The target was the DUF4352 domain-containing protein from Lacinutrix.

Target sequence: MKKLAILLFFITASVMAQKKEKIDRDQLYSYSENLEFTIYKIGRTRMTNRGNVNYVAEKGKRFISMMFQFKNNSSEKQIIDFANIQLVDKDQNLIKIDMVVKALKLTSKLNRYEQSLKGNKKRIFAVEFEIPIDKKEKISALKVKGKIIELVYK

Starting minibinder: DVLFVLSEGGVTAAFTIEDGDYELTIILKEGGKTYTRIVSLKGLTEDQVEELILKVDDVFQSEEIKTNEDKFDEIEKVAEEHAKEANKANAAAQ

Folding the sequences together gives this model.
């Protein structure tokens, strides 16, 4: 019996030595009237795999990832378009999401930005931002559907 | 088939589906050796497995659990307890 090589999407949690401040996992953010989300994890890694190519961030820089839990508060299917979510860096540059994984679902389809969520359901989504930033830079904000939201830490 | 992965340092928790059943594979890489444990998640709903993802992430983020070996052990313990309670709840709902 042979197991086929399985497409792996990794959200690698980087060890943040001596870091005491953590994203507030109970803070709710709005994507739309019917879609809200929390941020469970912000990850930093030097290496990422995109298709068959490994990308290595410049020395002193890290790729940023986030683990969201979205909740659909309506009875109808809603669409999350991750093209509407960008990381805001310290210089106010916008960094788009390059990769989206819906937890517990494997998909190989091109252009994974649009993701559905059934009525009254919640789901974990993991994302990775395209361009690395300084490894010591605090992630302070996202731009969500054109609005800047400030991230809350504990 | 691998559905979701949490990893930190030498510890990996991979949520898989095999023959229609959910499964958690826990991997410890330490001292040039690889140790693997598998926890059955058979019978759990998608929502129950997602809840376990969050509990496993809590272990990775814990400040009280310092070593990779202890995280490896704790993830297994948390997963076994969660699966047991989930299956008990599912049986009671019948």
């Amino acid at each position: 019996m042979k197991k086929l090589a399985i497409l792996l999407f990794f959200i690698t949690a980087s060890v943040m030595a001596q870091k005491k401040e953590k994203i507030d996992r109970d803070q709710l953010y709005s994507y739309s009237e019917n879609l809200e989300f929390t941020i469970y994890k912000i990850g930093r890694t030097r290496m990422t795999n995109r298709g068959n190519v490994n990308y290595v961030a410049e020395k002193g820089k890290r790729f940023i990832s986030m683990m969201f839990q979205f909740k659909n508060n309506s009875s109808e299917k809603q669409i999350i378009d991750f093209a509407n979510i960008q990381l805001v860096d310290k210089d106010q540059n916008l960094i788009k999401i390059d990769m989206v994984v819906k937890a517990l679902k494997l998909t190989s389809k091109l252009n994974r930005y649009e993701q559905s969520l059934k009525g009254n359901k919640k789901r974990i989504f993991a994302v990775e931002f395209e361009i690395p930033i300084d490894k010591k830079e605090k992630i302070s904000a996202l731009k969500v559907k054109g609005k800047i939201i400030e991230l809350v830490y504990k | 088939d691998v559905l979701f992965v949490l990893s930190e340092g030498g510890v990996t928790a991979a949520f898989t589906i095999e023959d229609g059943d959910y499964e958690l594979t826990i991997i410890l890489k330490e001292g040039g050796k690889t140790y693997t444990r598998i926890v059955s998640l058979k019978g759990l709903t998608e929502d129950q497995v997602e809840e376990l993802i969050l509990k496993v992430d809590d272990v990775f983020q814990s400040e009280e659990i310092k070593t990779n070996e202890d995280k490896f052990d704790e993830i297994e313990k948390v997963a076994e307890e969660h699966a047991k309670e989930a299956n008990k709840a599912n049986a009671a709902a019948q």

All structures and binding outcomes here were predicted computationally, and none was measured in an assay.

The first mutant was D1N+E8Y+Q61P. In the binder's first strand, D1 rested on target L106 and E8 grazed target S14 and V15, while Q61 in the first helix hydrogen-bonded to target K22 and Y40. It was predicted to perform worse than the starting design, which remained the reference. The model could not place it reliably. Proline may have disturbed the helix and cost those hydrogen bonds, but the edits were not separated.

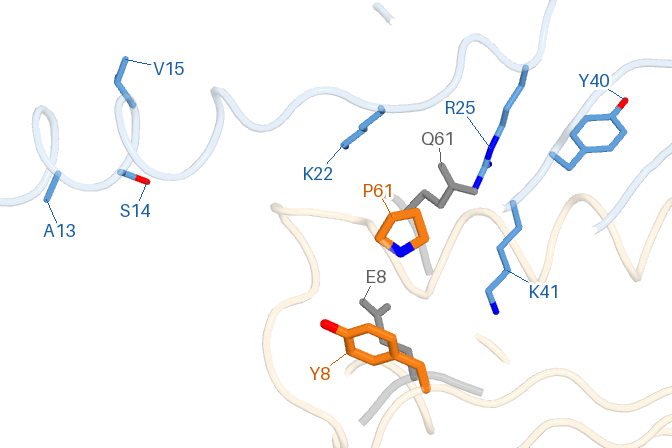
Q61P and E8Y near target S14, V15, K22 and Y40, with old side chains gray, new ones orange and target residues blue. These views use one predicted model apiece and draw its polar contacts as dashes; the text follows the consensus of the predictions, so the two can differ.

E50K+D58E changed two acids in the first helix. E50 had paired with target R123, packed against I124 and hydrogen-bonded to Q69 and the I124 backbone; D58 had paired with target R25. The predicted change in binding was a large decrease, with no dependable pose. D58E kept its charge, so the likelier culprit was a lysine facing the target's arginine.

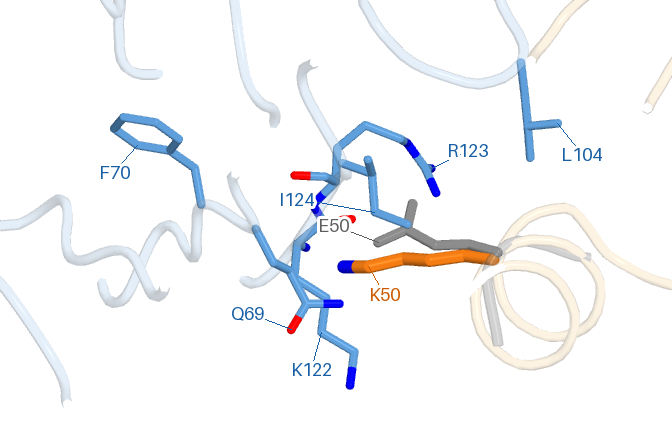
E50K near target Q69, R123 and I124, with the mutant laid onto the earlier pose.

L54W replaced a leucine in the same helix that lay against target Y40 and I124. With it introduced, predicted affinity fell sharply, and no convincing complex emerged. The bulky indole probably did not fit where leucine had.

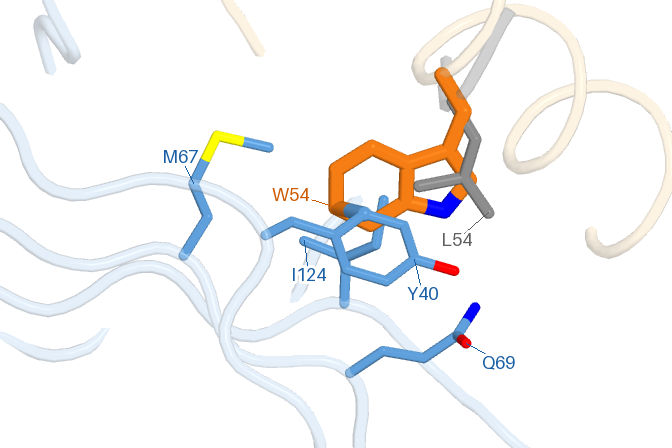
L54W among target Y40, M67, Q69 and I124.

D1H+E63D altered the binder's contact with target L106 and a loop residue that only brushed target K22. Its predicted effect on binding was neutral, and it was not kept. H1 had no lasting contact, while D63 formed a salt bridge with K22. A loss and a gain may have cancelled, or neither mattered much here.

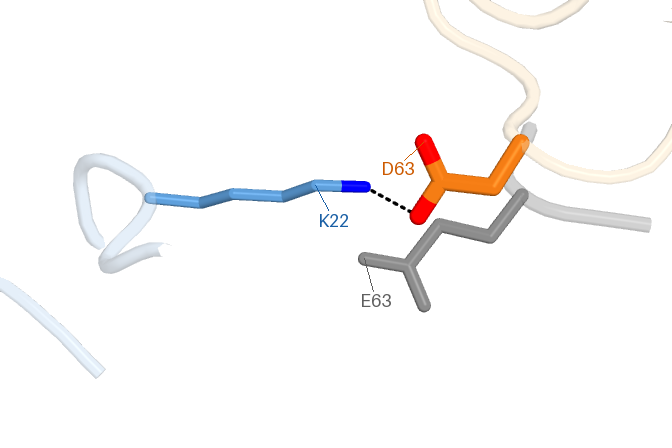
E63D beside target K22.

V5A trimmed a first-strand valine that skimmed target F10. This mutant was predicted to perform on par with the reference, which stayed in place. A5 made no stable contact, and binder D1 came off target L106, suggesting that both contacts were dispensable.

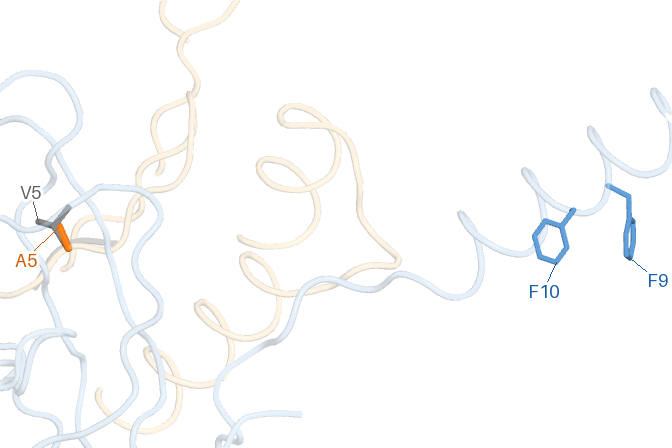
V5A near target F9 and F10.

V49T+D57N returned to the first helix, where V49 sat on target L104, and D57 lay against target M67 and formed salt bridges with R25 and K41. Predicted binding increased, and this became the reference. T49, similar in shape to valine, still met L104. N57 kept M67 but traded the salt bridges for a hydrogen bond to the target's Y40 backbone, and binder E63 settled against target K22. A neutral amide may have suited this spot because it can donate a hydrogen bond, though neither edit was tried alone.

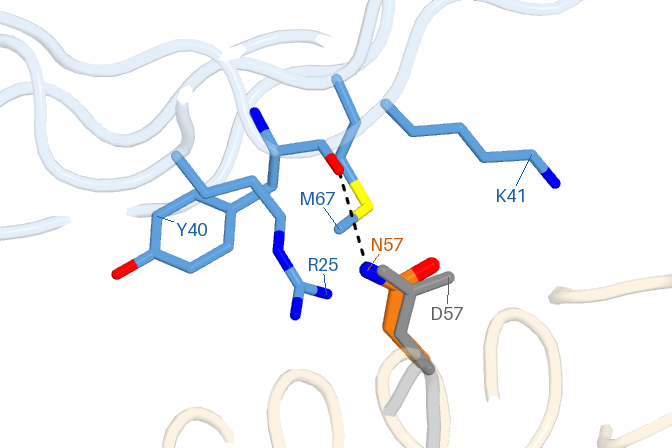
D57N among target R25, Y40, K41 and M67.

L6Y+E50R+E63N changed a strand residue that just reached target M67, the glutamate on target R123 and I124, and the loop acid now paired with target K22. Predicted affinity dropped steeply, and the binding pose was uncertain. As with E50K, a positive charge facing R123 was a plausible cause, but the added bulk at 6 and the lost charge at 63 could also have contributed.

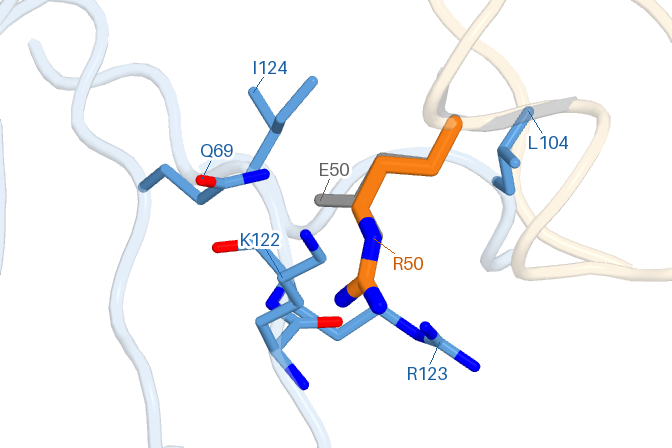
E50R near target Q69, R123 and I124, with the mutant laid onto the earlier pose.

In E46Q+L54Q, both edits lay in the first helix. E46 had touched target L104 and formed salt bridges with K105 and R123, and L54 had covered target Y40 and I124. The predicted effect was a large reduction in binding, again without a trustworthy pose. Either neutralizing the acid or putting a polar group on a hydrophobic patch could have been responsible.

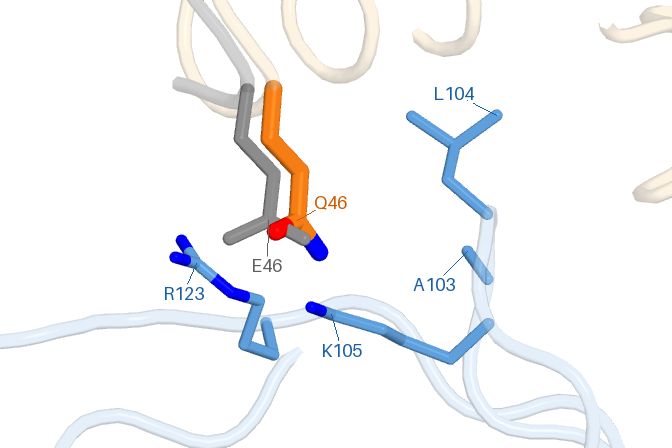
E46Q beside target L104, K105 and R123.

E63D then came alone, shortening the loop glutamate that lay against target K22 and paired with its charge. It was predicted to outperform the reference and was carried forward. D63 kept the salt bridge without the packing. A shorter, less flexible acid may have held the lysine more economically. The earlier neutral result had come with D1H and before V49T+D57N, so context may have mattered.

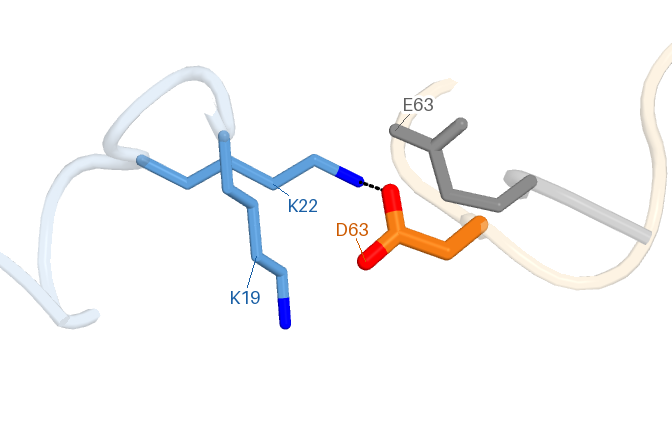
E63D near target K19 and K22.

D1H+D70A changed the binder's N-terminal residue, on target L106, and a second-helix acid with no regular target contact. Predicted binding showed essentially no change, so the reference stood. H1 also lay on L106 and A70 stayed clear, consistent with neither charge being needed.

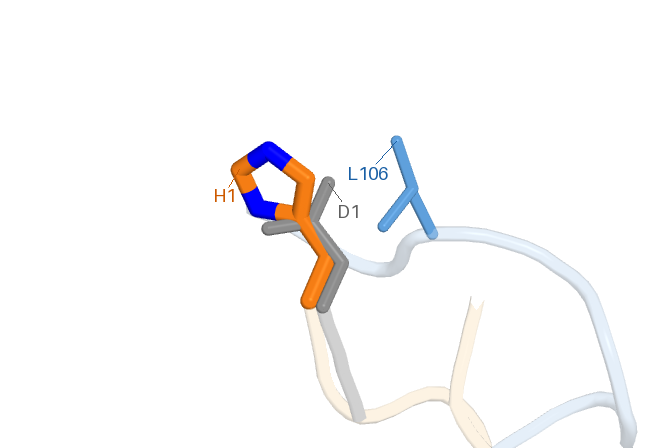
D1H beside target L106.

T16S+F60L+E80K involved the binder's second strand, first helix and second helix respectively, all at positions without persistent target contacts. Predicted affinity rose, and all three edits joined the reference. The new residues did not engage the target either, although binder E8 gained a salt bridge with target K41. Any benefit was presumably indirect, and the contacts did not reveal which edit supplied it.

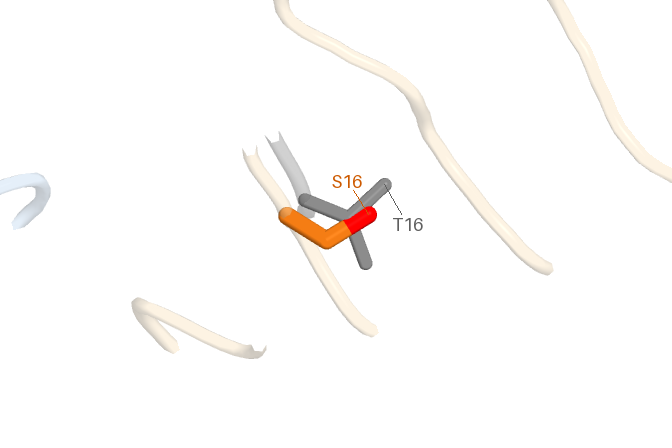
T16S, with no target residue close enough to be drawn.

D1H+D58A removed the acid resting on target L106 and the helix acid paired with target R25. The predicted effect was an improvement, making this the new reference. H1 had no consistent contact, A58 hardly reached R25, and the bridge from binder E8 to target K41 disappeared. These losses did not explain the gain. D1H had appeared in two neutral mutants, which hinted at D58A without isolating it.

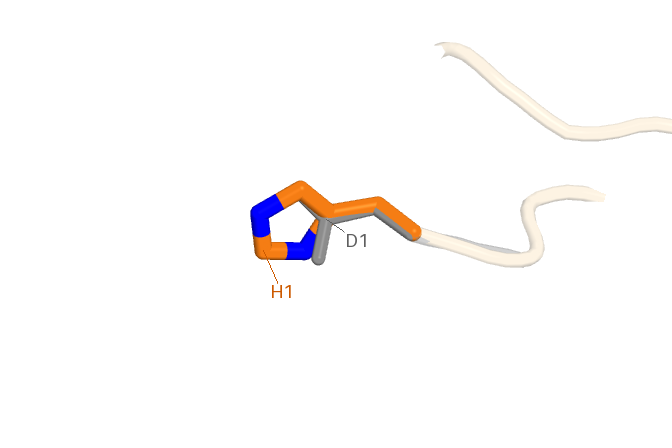
D1H, with the old binder laid onto the new pose and no target residue close enough to be drawn.

I53W enlarged a first-helix residue nestled among target M67, L104 and I124. It was predicted to perform far worse than the reference, and the model found no reliable placement. Isoleucine probably already filled this hydrophobic site, leaving no room for tryptophan.

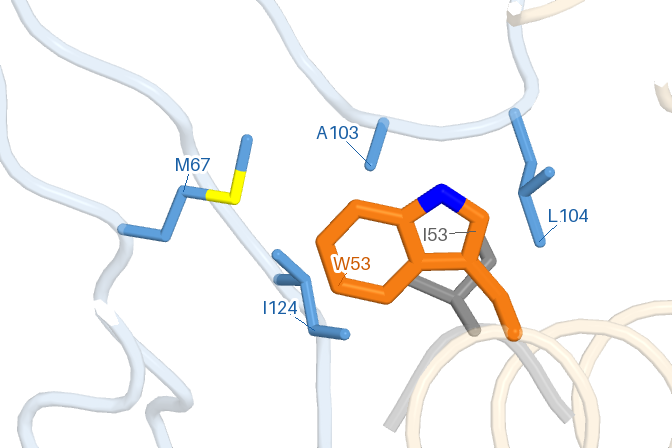
I53W among target M67, A103, L104 and I124.

S16T+T49V+D63E reverted three earlier edits. S16 had been away from the interface, T49 on target L104 and D63 paired with target K22. Predicted binding decreased, so the reversions were dropped. T16 stayed clear and V49 still met L104, but E63 leaned on K22 without a salt bridge. Binder Y22 also lost target L104, while binder F4 gained target I124 and binder E8 regained target K41. The result fitted a preference for aspartate at 63, though the other reversions may have shared the blame.

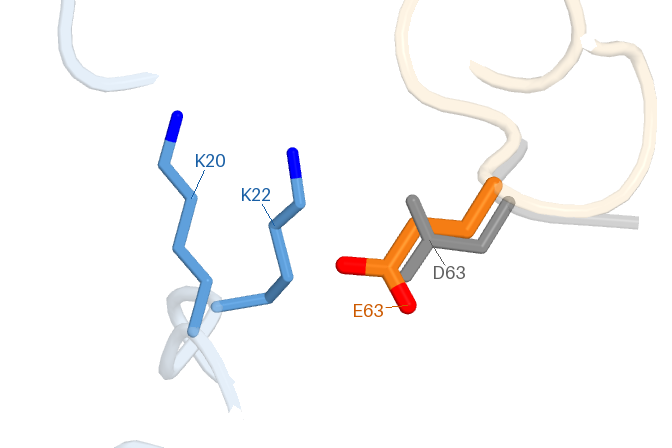
D63E near target K20 and K22.

Q61Y+D63W put aromatics in place of the helix glutamine that hydrogen-bonded to target K22 and Y40 and the loop aspartate paired with K22. Predicted affinity fell heavily. Y61 lay against K22, W63 spread along target K19 through K22, and binder E8 again paired with target K41. Broad packing on this charged stretch apparently could not replace the lost hydrogen bonds and salt bridge.

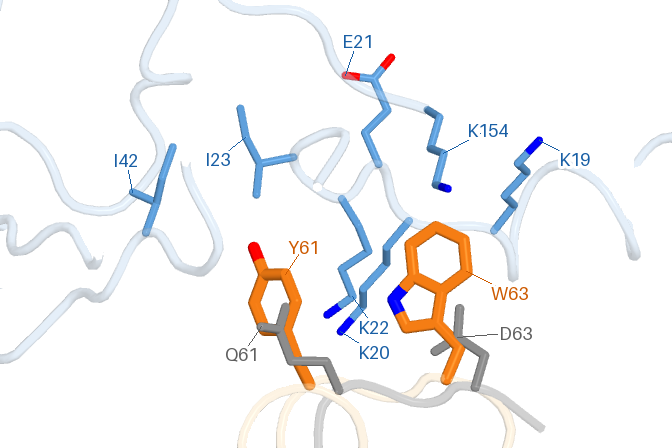
Q61Y and D63W near target K19, K20, E21 and K22.

The best design was therefore the reference established by D1H+D58A. It carried D1H+T16S+V49T+D57N+D58A+F60L+E63D+E80K, had a confidently modelled interface, and was predicted to bind far better than the start.

Final sequence: HVLFVLSEGGVTAAFSIEDGDYELTIILKEGGKTYTRIVSLKGLTEDQTEELILKVNAVLQSDEIKTNEDKFDEIEKVAKEHAKEANKANAAAQ

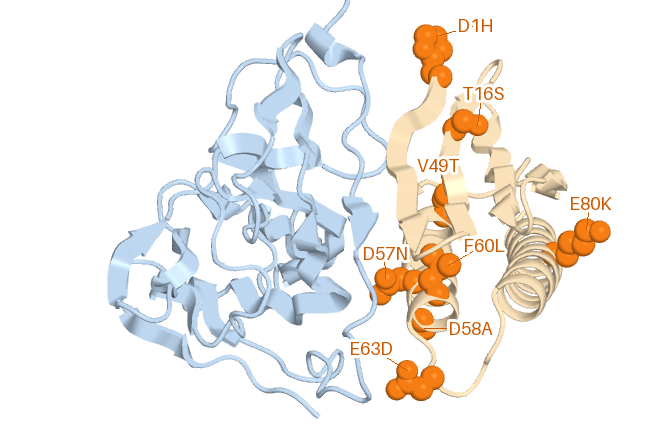
The whole final complex, with the target pale blue, the binder pale orange and side chains that differ from the start as orange spheres.

Overall, the predictions favored a binder whose first helix covered the target's hydrophobic patch with medium-sized aliphatic residues: I53 on target M67, L104 and I124, and L54 on target Y40 and I124. Binder T49, L3, F4 and Y22 extended that coverage, although the last three were never varied. Beside the patch, the best design kept acids at binder 46, 47 and 50, facing target K105, K121 and R123. Further along, the predictions favored small or moderate polar groups, with binder N57 and Q61 bonding to the target's Y40 backbone and a short acid at 63 pairing with target K22. Not every salt bridge was needed, since those from binder 57 and 58 were lost as predicted binding improved.

The clearest thing to avoid was tryptophan at binder 53 or 54. On the less direct evidence of combined edits, the predictions also disfavored a positive charge at 50, glutamines at 46 and 54 together, proline at 61, and aromatics at 61 and 63.